# Editing a nanobody against a Bacteroidales DUF3791 protein

The target was a DUF3791 domain-containing protein from Bacteroidales.

Target sequence: MSQKERATEFVVFCIENLADRLGVPGSVIFNKLNSIGAISGFLYPSYESLHTQSKEYILDEIQTYISSHNLSIKL

Starting nanobody, numbered sequentially along the chain: QVQLQESGGGLVQPGGSLRLSCAASGFTVDDYLMSWVRQAPGEGREWVSSIGEDGDDTYYADSVKGRFTIARDNVKNTLYLLMDSLKSDDTAVYYCARIDFSRRGQISWGQGTQVTVSS

A model of the two together, with the target as the first chain:
Amino acid sequence: MSQKERATEFVVFCIENLADRLGVPGSVIFNKLNSIGAISGFLYPSYESLHTQSKEYILDEIQTYISSHNLSIKL
Amino acid sequence: QVQLQESGGGLVQPGGSLRLSCAASGFTVDDYLMSWVRQAPGEGREWVSSIGEDGDDTYYADSVKGRFTIARDNVKNTLYLLMDSLKSDDTAVYYCARIDFSRRGQISWGQGTQVTVSS
């Protein structure tokens, strides 16, 4: 399995587990992450450092990222 | 202070309709992801529907697609769930929830309103 394929599996893992944590479907989490550019700008670049961490640590980091980058997109 | 108050539940026959309301105070419903979640007796909470803060995208569980409609009224600051073609399996307490992505996905819950579908 290529490194890109492994990183993609990590991204899916993040989305599915954060969705479970927040009680919403994965599509809600995907759309939120995509709206702030987190898929390509955070999850893929962070794969090498994050994928070895615990699930709890990974999800906490993602939620911190979202909190720091969350904009009300009504403009 | 964030508050959510559900209303509009009741007893209805199969095939009937109900409209649930969730009156919000302390925040603007349009600025947050809002959800309906239900809990049947002896079961865990089941996600039903969400409406997004961005572009008002709507999301539905497969079990309710085509029968339920989520909406909000920004003038009344109220979230709605329009339920048609109700089935006995829809019997549950229905909760309104706000997800605050700016506060690490913090969830605020209402008190719930009972929906009972019985012949």

All structures and binding effects described here were computed, and experiments would be needed to confirm them.

## The CDR3 loop

Changing the binder's phenylalanine 101 to asparagine resulted in a large predicted loss of binding relative to the starting design. Phe101, in the CDR3 loop, had rested against the target's Leu22, Lys32 and Ile66, with a hydrogen bond from its backbone to the target's Ser67. With asparagine, the binder could not be placed reliably on the target. A small polar amide was probably a poor substitute for a ring that covered nonpolar side chains. The starting design remained the current lead.

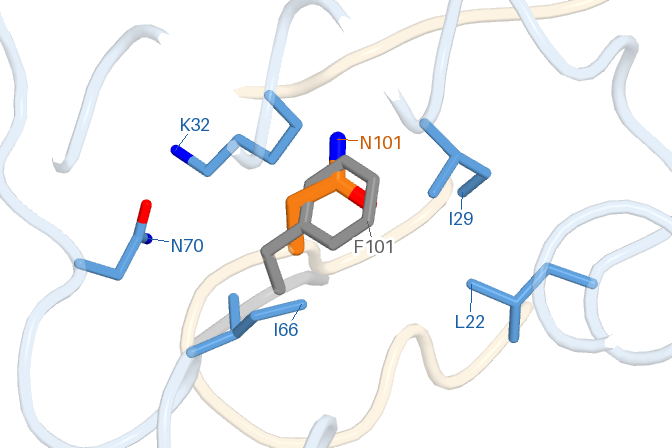
Phenylalanine 101 to asparagine, overlaid on the earlier pose, with the old side chain in gray, the new one in orange and target residues Leu22, Ile29, Lys32, Ile66 and Asn70 in blue. Each close-up shows one of several predicted models, with close polar atoms joined by dashes; a bond that most other predictions lack is treated as absent in the text.

Carrying the edit of arginine 103 to tyrosine, the binder was predicted to attach more firmly. Arg103 had only grazed the target's Ser67. Tyr103 lay against the target's Asp60 and Thr64, while its backbone hydrogen-bonded to Ser67 and to the backbone of Gln63. Nearby, the binder's Ile99 gained contact with the target's Leu22 and Val24, and the Phe101 backbone bonded to Gln63, although the binder's Ser102 lost its bond to Asn70 and Arg104 its bonds to Gln63 and Thr64. The ring may have helped seat the loop along the target helix. This variant became the current lead.

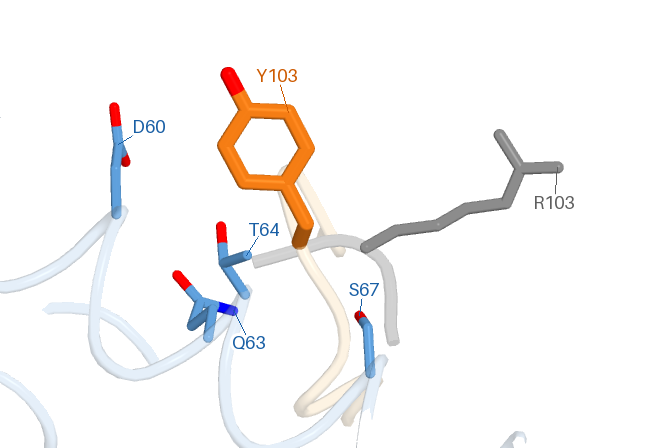
Arginine 103 to tyrosine, with the old binder overlaid on the new pose, beside target residues Asp60, Gln63, Thr64 and Ser67.

Introduced into the current lead, phenylalanine 101 to leucine produced a loss in modelled binding. Leucine preserved the packing against the target's Lys32 and Ile66 and the backbone bond to Gln63, but it no longer reached Leu22 or Ile29. Contact with the target's Val24 also passed from the binder's Ile99 to its Trp47. Being hydrophobic was apparently not enough at a site that the broader ring could span, and Phe101 stayed.

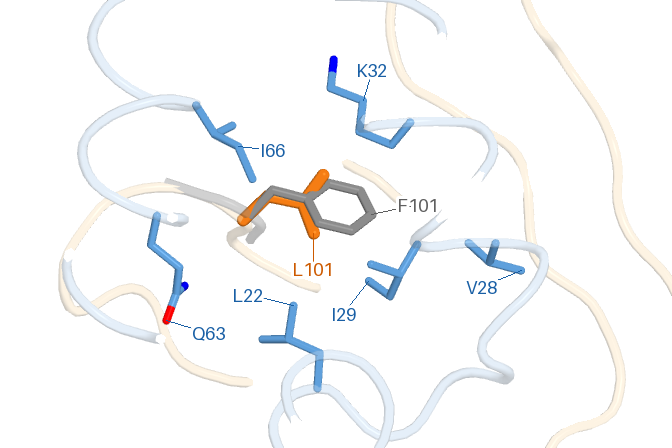
Phenylalanine 101 to leucine among target residues Leu22, Val28, Ile29, Lys32, Gln63 and Ile66.

Consider next isoleucine 107 to threonine, which helped predicted binding. Ile107, toward the end of CDR3, had leaned on the target's Leu22, whereas Thr107 hydrogen-bonded to that residue's backbone. Both side chains branch close to the main chain, but threonine carries a hydroxyl, and pairing it with an accessible backbone group was plausibly worth more than the old nonpolar contact. The edit joined Tyr103 in the current lead.

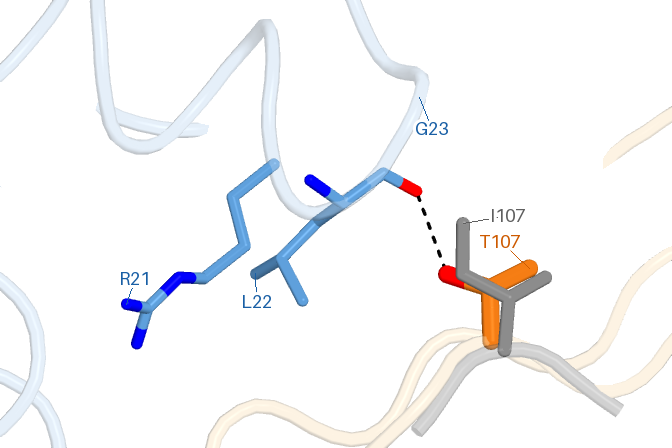
Isoleucine 107 to threonine beside target residues Arg21, Leu22 and Gly23.

When the edit was arginine 104 to serine, computed recognition of the target deteriorated. Arg104 had made only marginal contact with the target's Gln63, and Ser104 had no consistent partner. So little changed in the contacts that they did not explain the loss. Arginine was retained.

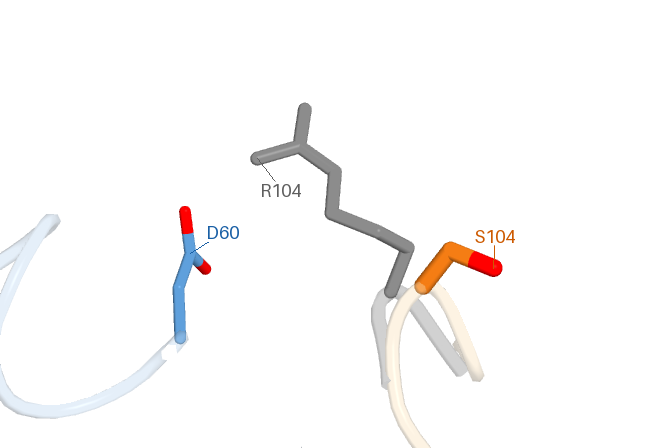
Arginine 104 to serine, shown with target residue Asp60.

## CDR1 and CDR2 along the target's Val28 helix

Glutamate 53 to leucine likely disfavored complex formation, according to the prediction. Glu53, in CDR2, had formed a salt bridge with the target's Lys32. Leucine instead nestled against the target's Val28, Asn31 and Lys32, while the binder's Leu33 and Tyr59 lost their hold on Val28, and Tyr59 its hydrogen bond to Asn31. The new packing seemingly could not repay the loss of the charge pair and of these neighboring contacts, so the edit was dropped.

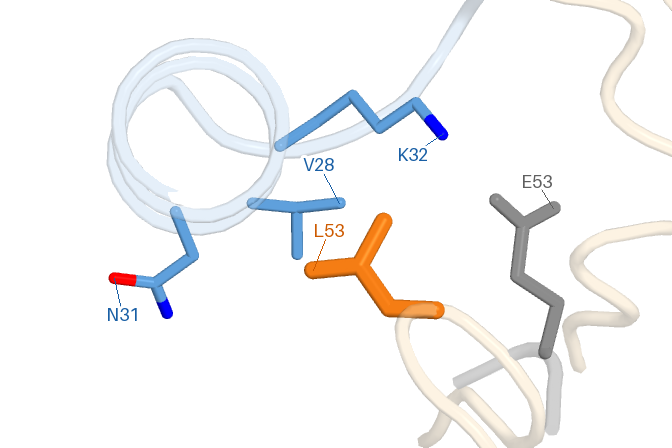
Glutamate 53 to leucine against target residues Val28, Asn31 and Lys32.

Taking on serine 35 to leucine left the binder with weaker predicted binding. Ser35, in CDR1, had only brushed the target's Val24. Leu35 reached the target's Val28, and the binder shifted, bringing its Trp47 against the target's Ser27 and Val28 and its Asp31 into a salt bridge with Lys74. Once again Leu33 and Tyr59 left Val28, and the Tyr59 bond to Asn31 disappeared. The added bulk probably displaced a better arrangement. Ser35 was kept.

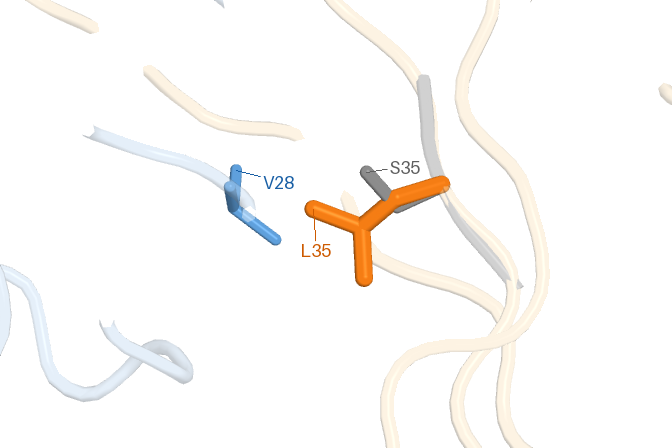
Serine 35 to leucine near target residue Val28, with the old binder overlaid on the new pose.

With the edit of tyrosine 59 to tryptophan, the binder was expected to attach far less firmly. Both rings at this CDR2 position lay against the target's Val28 and Asn31, but only tyrosine hydrogen-bonded to Asn31. Tryptophan is bulkier and holds its polar group in a different place, so the missing bond or a poorer fit may have been responsible. The current lead kept Tyr59.

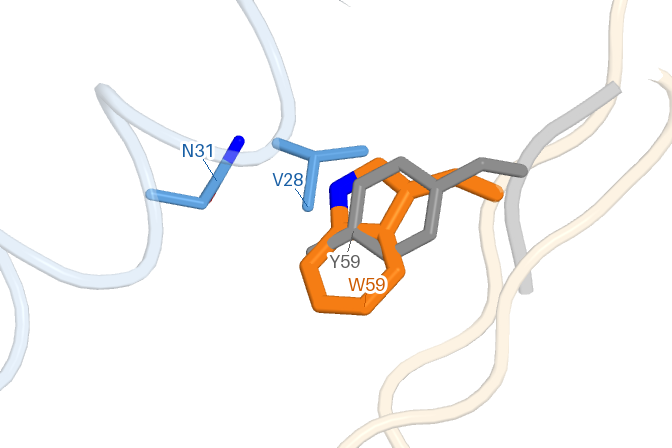
Tyrosine 59 to tryptophan against target residues Val28 and Asn31.

## CDR3 between the target's Leu22 and Gln63

Placed in the current lead, phenylalanine 101 to glutamine produced a large loss in computed binding. The ring had touched the target's Leu22, Ile29, Lys32 and Ile66, whereas the glutamine variant yielded no dependable binding geometry and was discarded. Glutamine is longer than asparagine yet also fared very poorly, which suggested that extra reach could not make an amide suit this nonpolar patch.

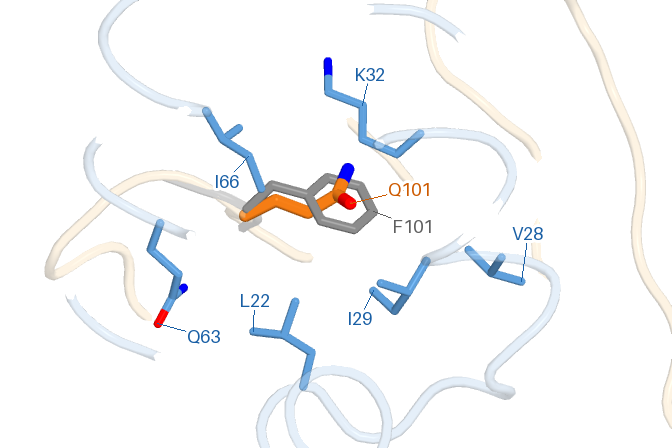
Phenylalanine 101 to glutamine, shown with target residues Leu22, Val28, Ile29, Lys32, Gln63 and Ile66.

Now take glutamine 106 to arginine, an edit that strengthened modelled binding. Gln106 had lacked a stable partner. Arg106 formed a salt bridge with the target's Asp60 and lay alongside its Arg21, and the backbones of the binder's Asp100 and Gly105 gained hydrogen bonds to the target's Gln63. Neighboring positive charges can repel, but arginines can also stack their flat ends, and the nearby aspartate may have offset the repulsion. Arg106 was carried forward with Tyr103 and Thr107.

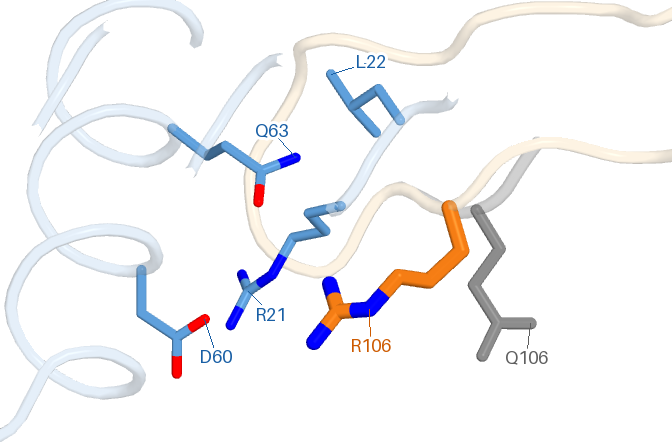
Glutamine 106 to arginine among target residues Arg21, Leu22, Asp60 and Gln63.

Once the edit of glycine 105 to tyrosine was made, predicted recognition deteriorated sharply. Gly105 had bonded through its backbone to the target's Gln63, while Tyr105 found no lasting contact. The binder's Asp100, Ser102 and Tyr103 lost their backbone bonds to Gln63 too. Its Phe101 and Ser102 gained packing against the target's Val28 and Ser67, respectively, and its Arg104 came near the target's similarly charged Arg21. Glycine permits tight turns that other residues resist, so it probably enabled the loop shape around Gln63. It stayed in place.

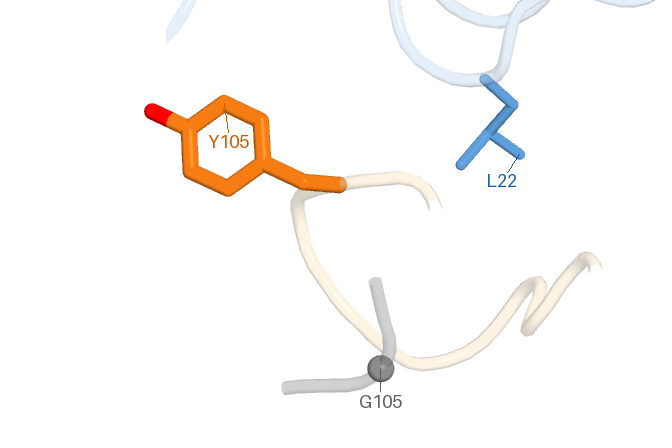
Glycine 105 to tyrosine near target residue Leu22, with the old binder overlaid on the new pose.

Arginine 106 to leucine was computed to disfavor complex formation strongly. Both the salt bridge to the target's Asp60 and the packing against Arg21 vanished, and leucine made no steady contact in their place. Together with the earlier glutamine, this suggested that the position needed arginine's reach, its charge or both. The current lead was unchanged.

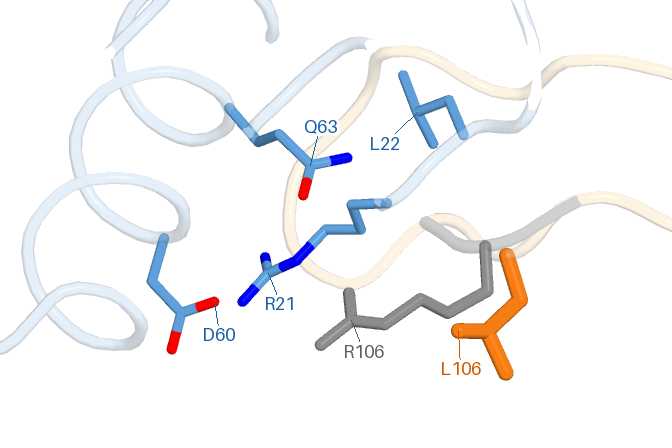
Arginine 106 to leucine, shown with target residues Arg21, Leu22, Asp60 and Gln63.

## Packing residues in CDR1 and CDR3

Changing leucine 33 to isoleucine resulted in a large loss of predicted binding. Either isomer at this CDR1 position touched the target's Val28, so the local contact did not explain the difference. In CDR3, however, Asp100 and Tyr103 lost their backbone bonds to the target's Gln63, and Arg106 lost its salt bridge to Asp60. Moving the branch closer to the backbone may have disturbed how CDR3 was seated. Leu33 was retained.

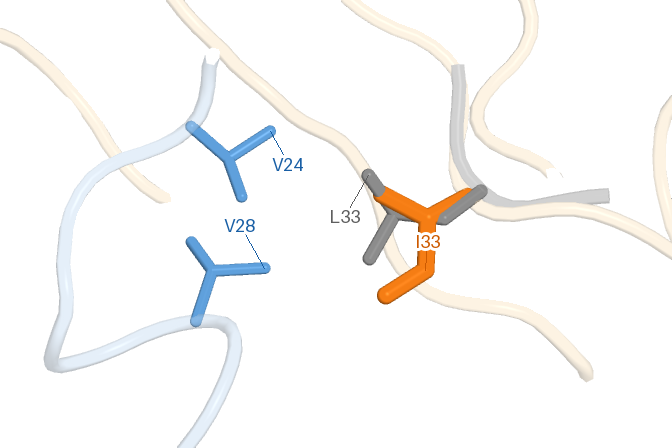
Leucine 33 to isoleucine beside target residues Val24 and Val28.

Carrying phenylalanine 101 to leucine, this time alongside Thr107 and Arg106, the binder was predicted to attach less firmly. As before, leucine held the target's Lys32, Ile66 and Gln63 but missed Leu22 and Ile29. The binder's Tyr59 also lost its bond to Asn31. Seeing the same shortfall in a different background supported the idea that the ring's breadth mattered, and the edit was again set aside.

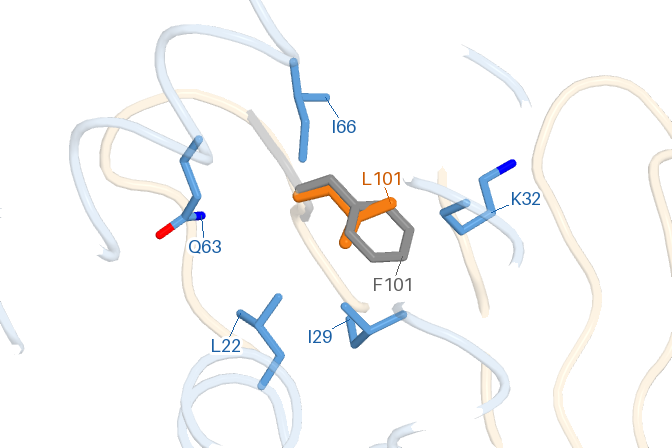
Phenylalanine 101 to leucine among target residues Leu22, Ile29, Lys32, Gln63 and Ile66.

Brought into the current lead, tyrosine 103 to asparagine produced a drop in modelled binding. Tyr103 had covered the target's Thr64 and bonded through its backbone to Gln63 and Ser67, whereas Asn103 merely skimmed Ser67. The pose moved, taking the binder's Ile99 off the target's Leu22 and Val24 and breaking the Asp100 bond to Gln63. Tyr59 met the target's Ser27, and bonds from the starting design returned, from Phe101 to Ser67 and from Ser102 to Asn70. Since neither arginine nor asparagine reproduced tyrosine's backbone bonds, the ring probably positioned the main chain. Tyr103 stayed.

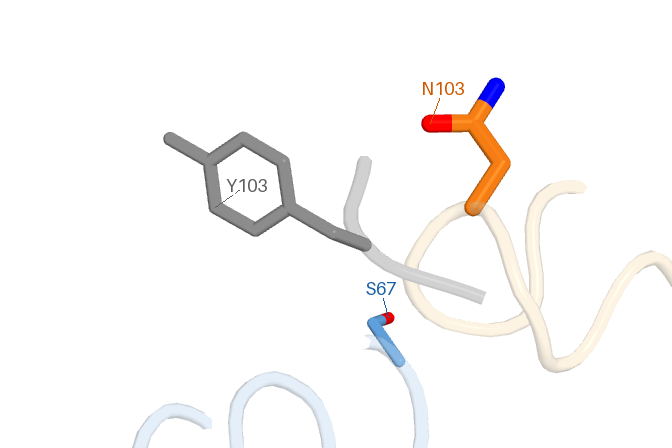
Tyrosine 103 to asparagine near target residue Ser67, with the old binder overlaid on the new pose.

## CDR2 opposite the target's Lys32 and Val28

Turn to glutamate 53 to aspartate, which improved computed binding. Both acids formed a salt bridge with the target's Lys32, so the contacts alone did not account for the gain. Aspartate is shorter by a methylene group and may have given up less flexibility in making the same pair. Set beside the leucine variant, the result pointed to a preference for a compact negative residue. Asp53 entered the current lead.

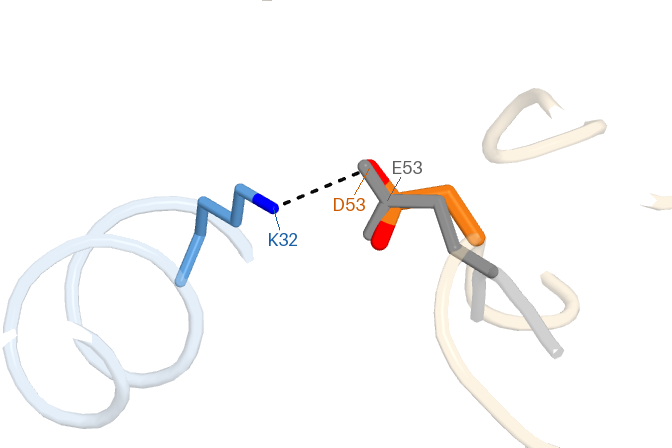
Glutamate 53 to aspartate opposite target residue Lys32.

When the edit was serine 50 to methionine, predicted recognition of the target worsened. Ser50, in CDR2, had scarcely reached the target's Val24, while Met50 extended to Val28 and Leu75. The binder's Leu33 and Tyr59 left Val28 for the target's Ile73 and Leu75, respectively, and Asp53 traded its Lys32 salt bridge for a hydrogen bond to the Ile73 backbone. As at position 35, a larger side chain appeared to crowd established partners off Val28. The edit was not kept.

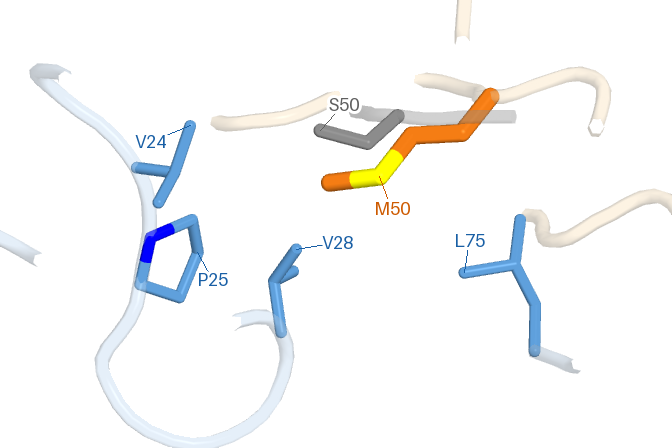
Serine 50 to methionine among target residues Val24, Pro25, Val28 and Leu75.

## The whole interface

The best design combined arginine 103 to tyrosine, isoleucine 107 to threonine, glutamine 106 to arginine and glutamate 53 to aspartate. It was predicted to bind far better than the starting nanobody, and its interface was modelled with confidence.

Final sequence: QVQLQESGGGLVQPGGSLRLSCAASGFTVDDYLMSWVRQAPGEGREWVSSIGDDGDDTYYADSVKGRFTIARDNVKNTLYLLMDSLKSDDTAVYYCARIDFSYRGRTSWGQGTQVTVSS

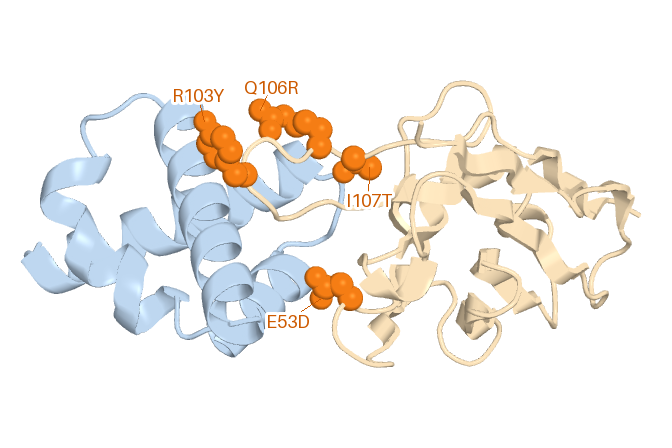
The final complex, with the target in pale blue, the binder in pale orange and the side chains that differ from the start as orange spheres.

The predictions favored a binder whose CDR3 combined nonpolar packing with backbone hydrogen bonds. Phenylalanine at 101 spanned the target's Leu22, Ile29, Lys32 and Ile66, with the binder's Ile99 covering Leu22 and Val24. Tyrosine at 103 and glycine at 105 appeared to hold the loop's backbone against the target's Gln63. Position 106 did best with a long, positive side chain reaching the target's Asp60, and position 107 with a small hydroxyl-bearing one bonding to the Leu22 backbone.

Outside CDR3, the predictions favored leucine at 33 and tyrosine at 59 against the target's Val28, with the tyrosine also bonding to Asn31, and a short acid at 53 facing Lys32. They argued against smaller or polar residues at 101, an amide at 103, bulk at 35, 50 or 105, and removal of the charge at 53, 104 or 106. Even the conservative swaps to isoleucine at 33 and tryptophan at 59 were predicted to be very costly, and new hydrophobic contacts on Val28 fared worse whenever they displaced the ones already there.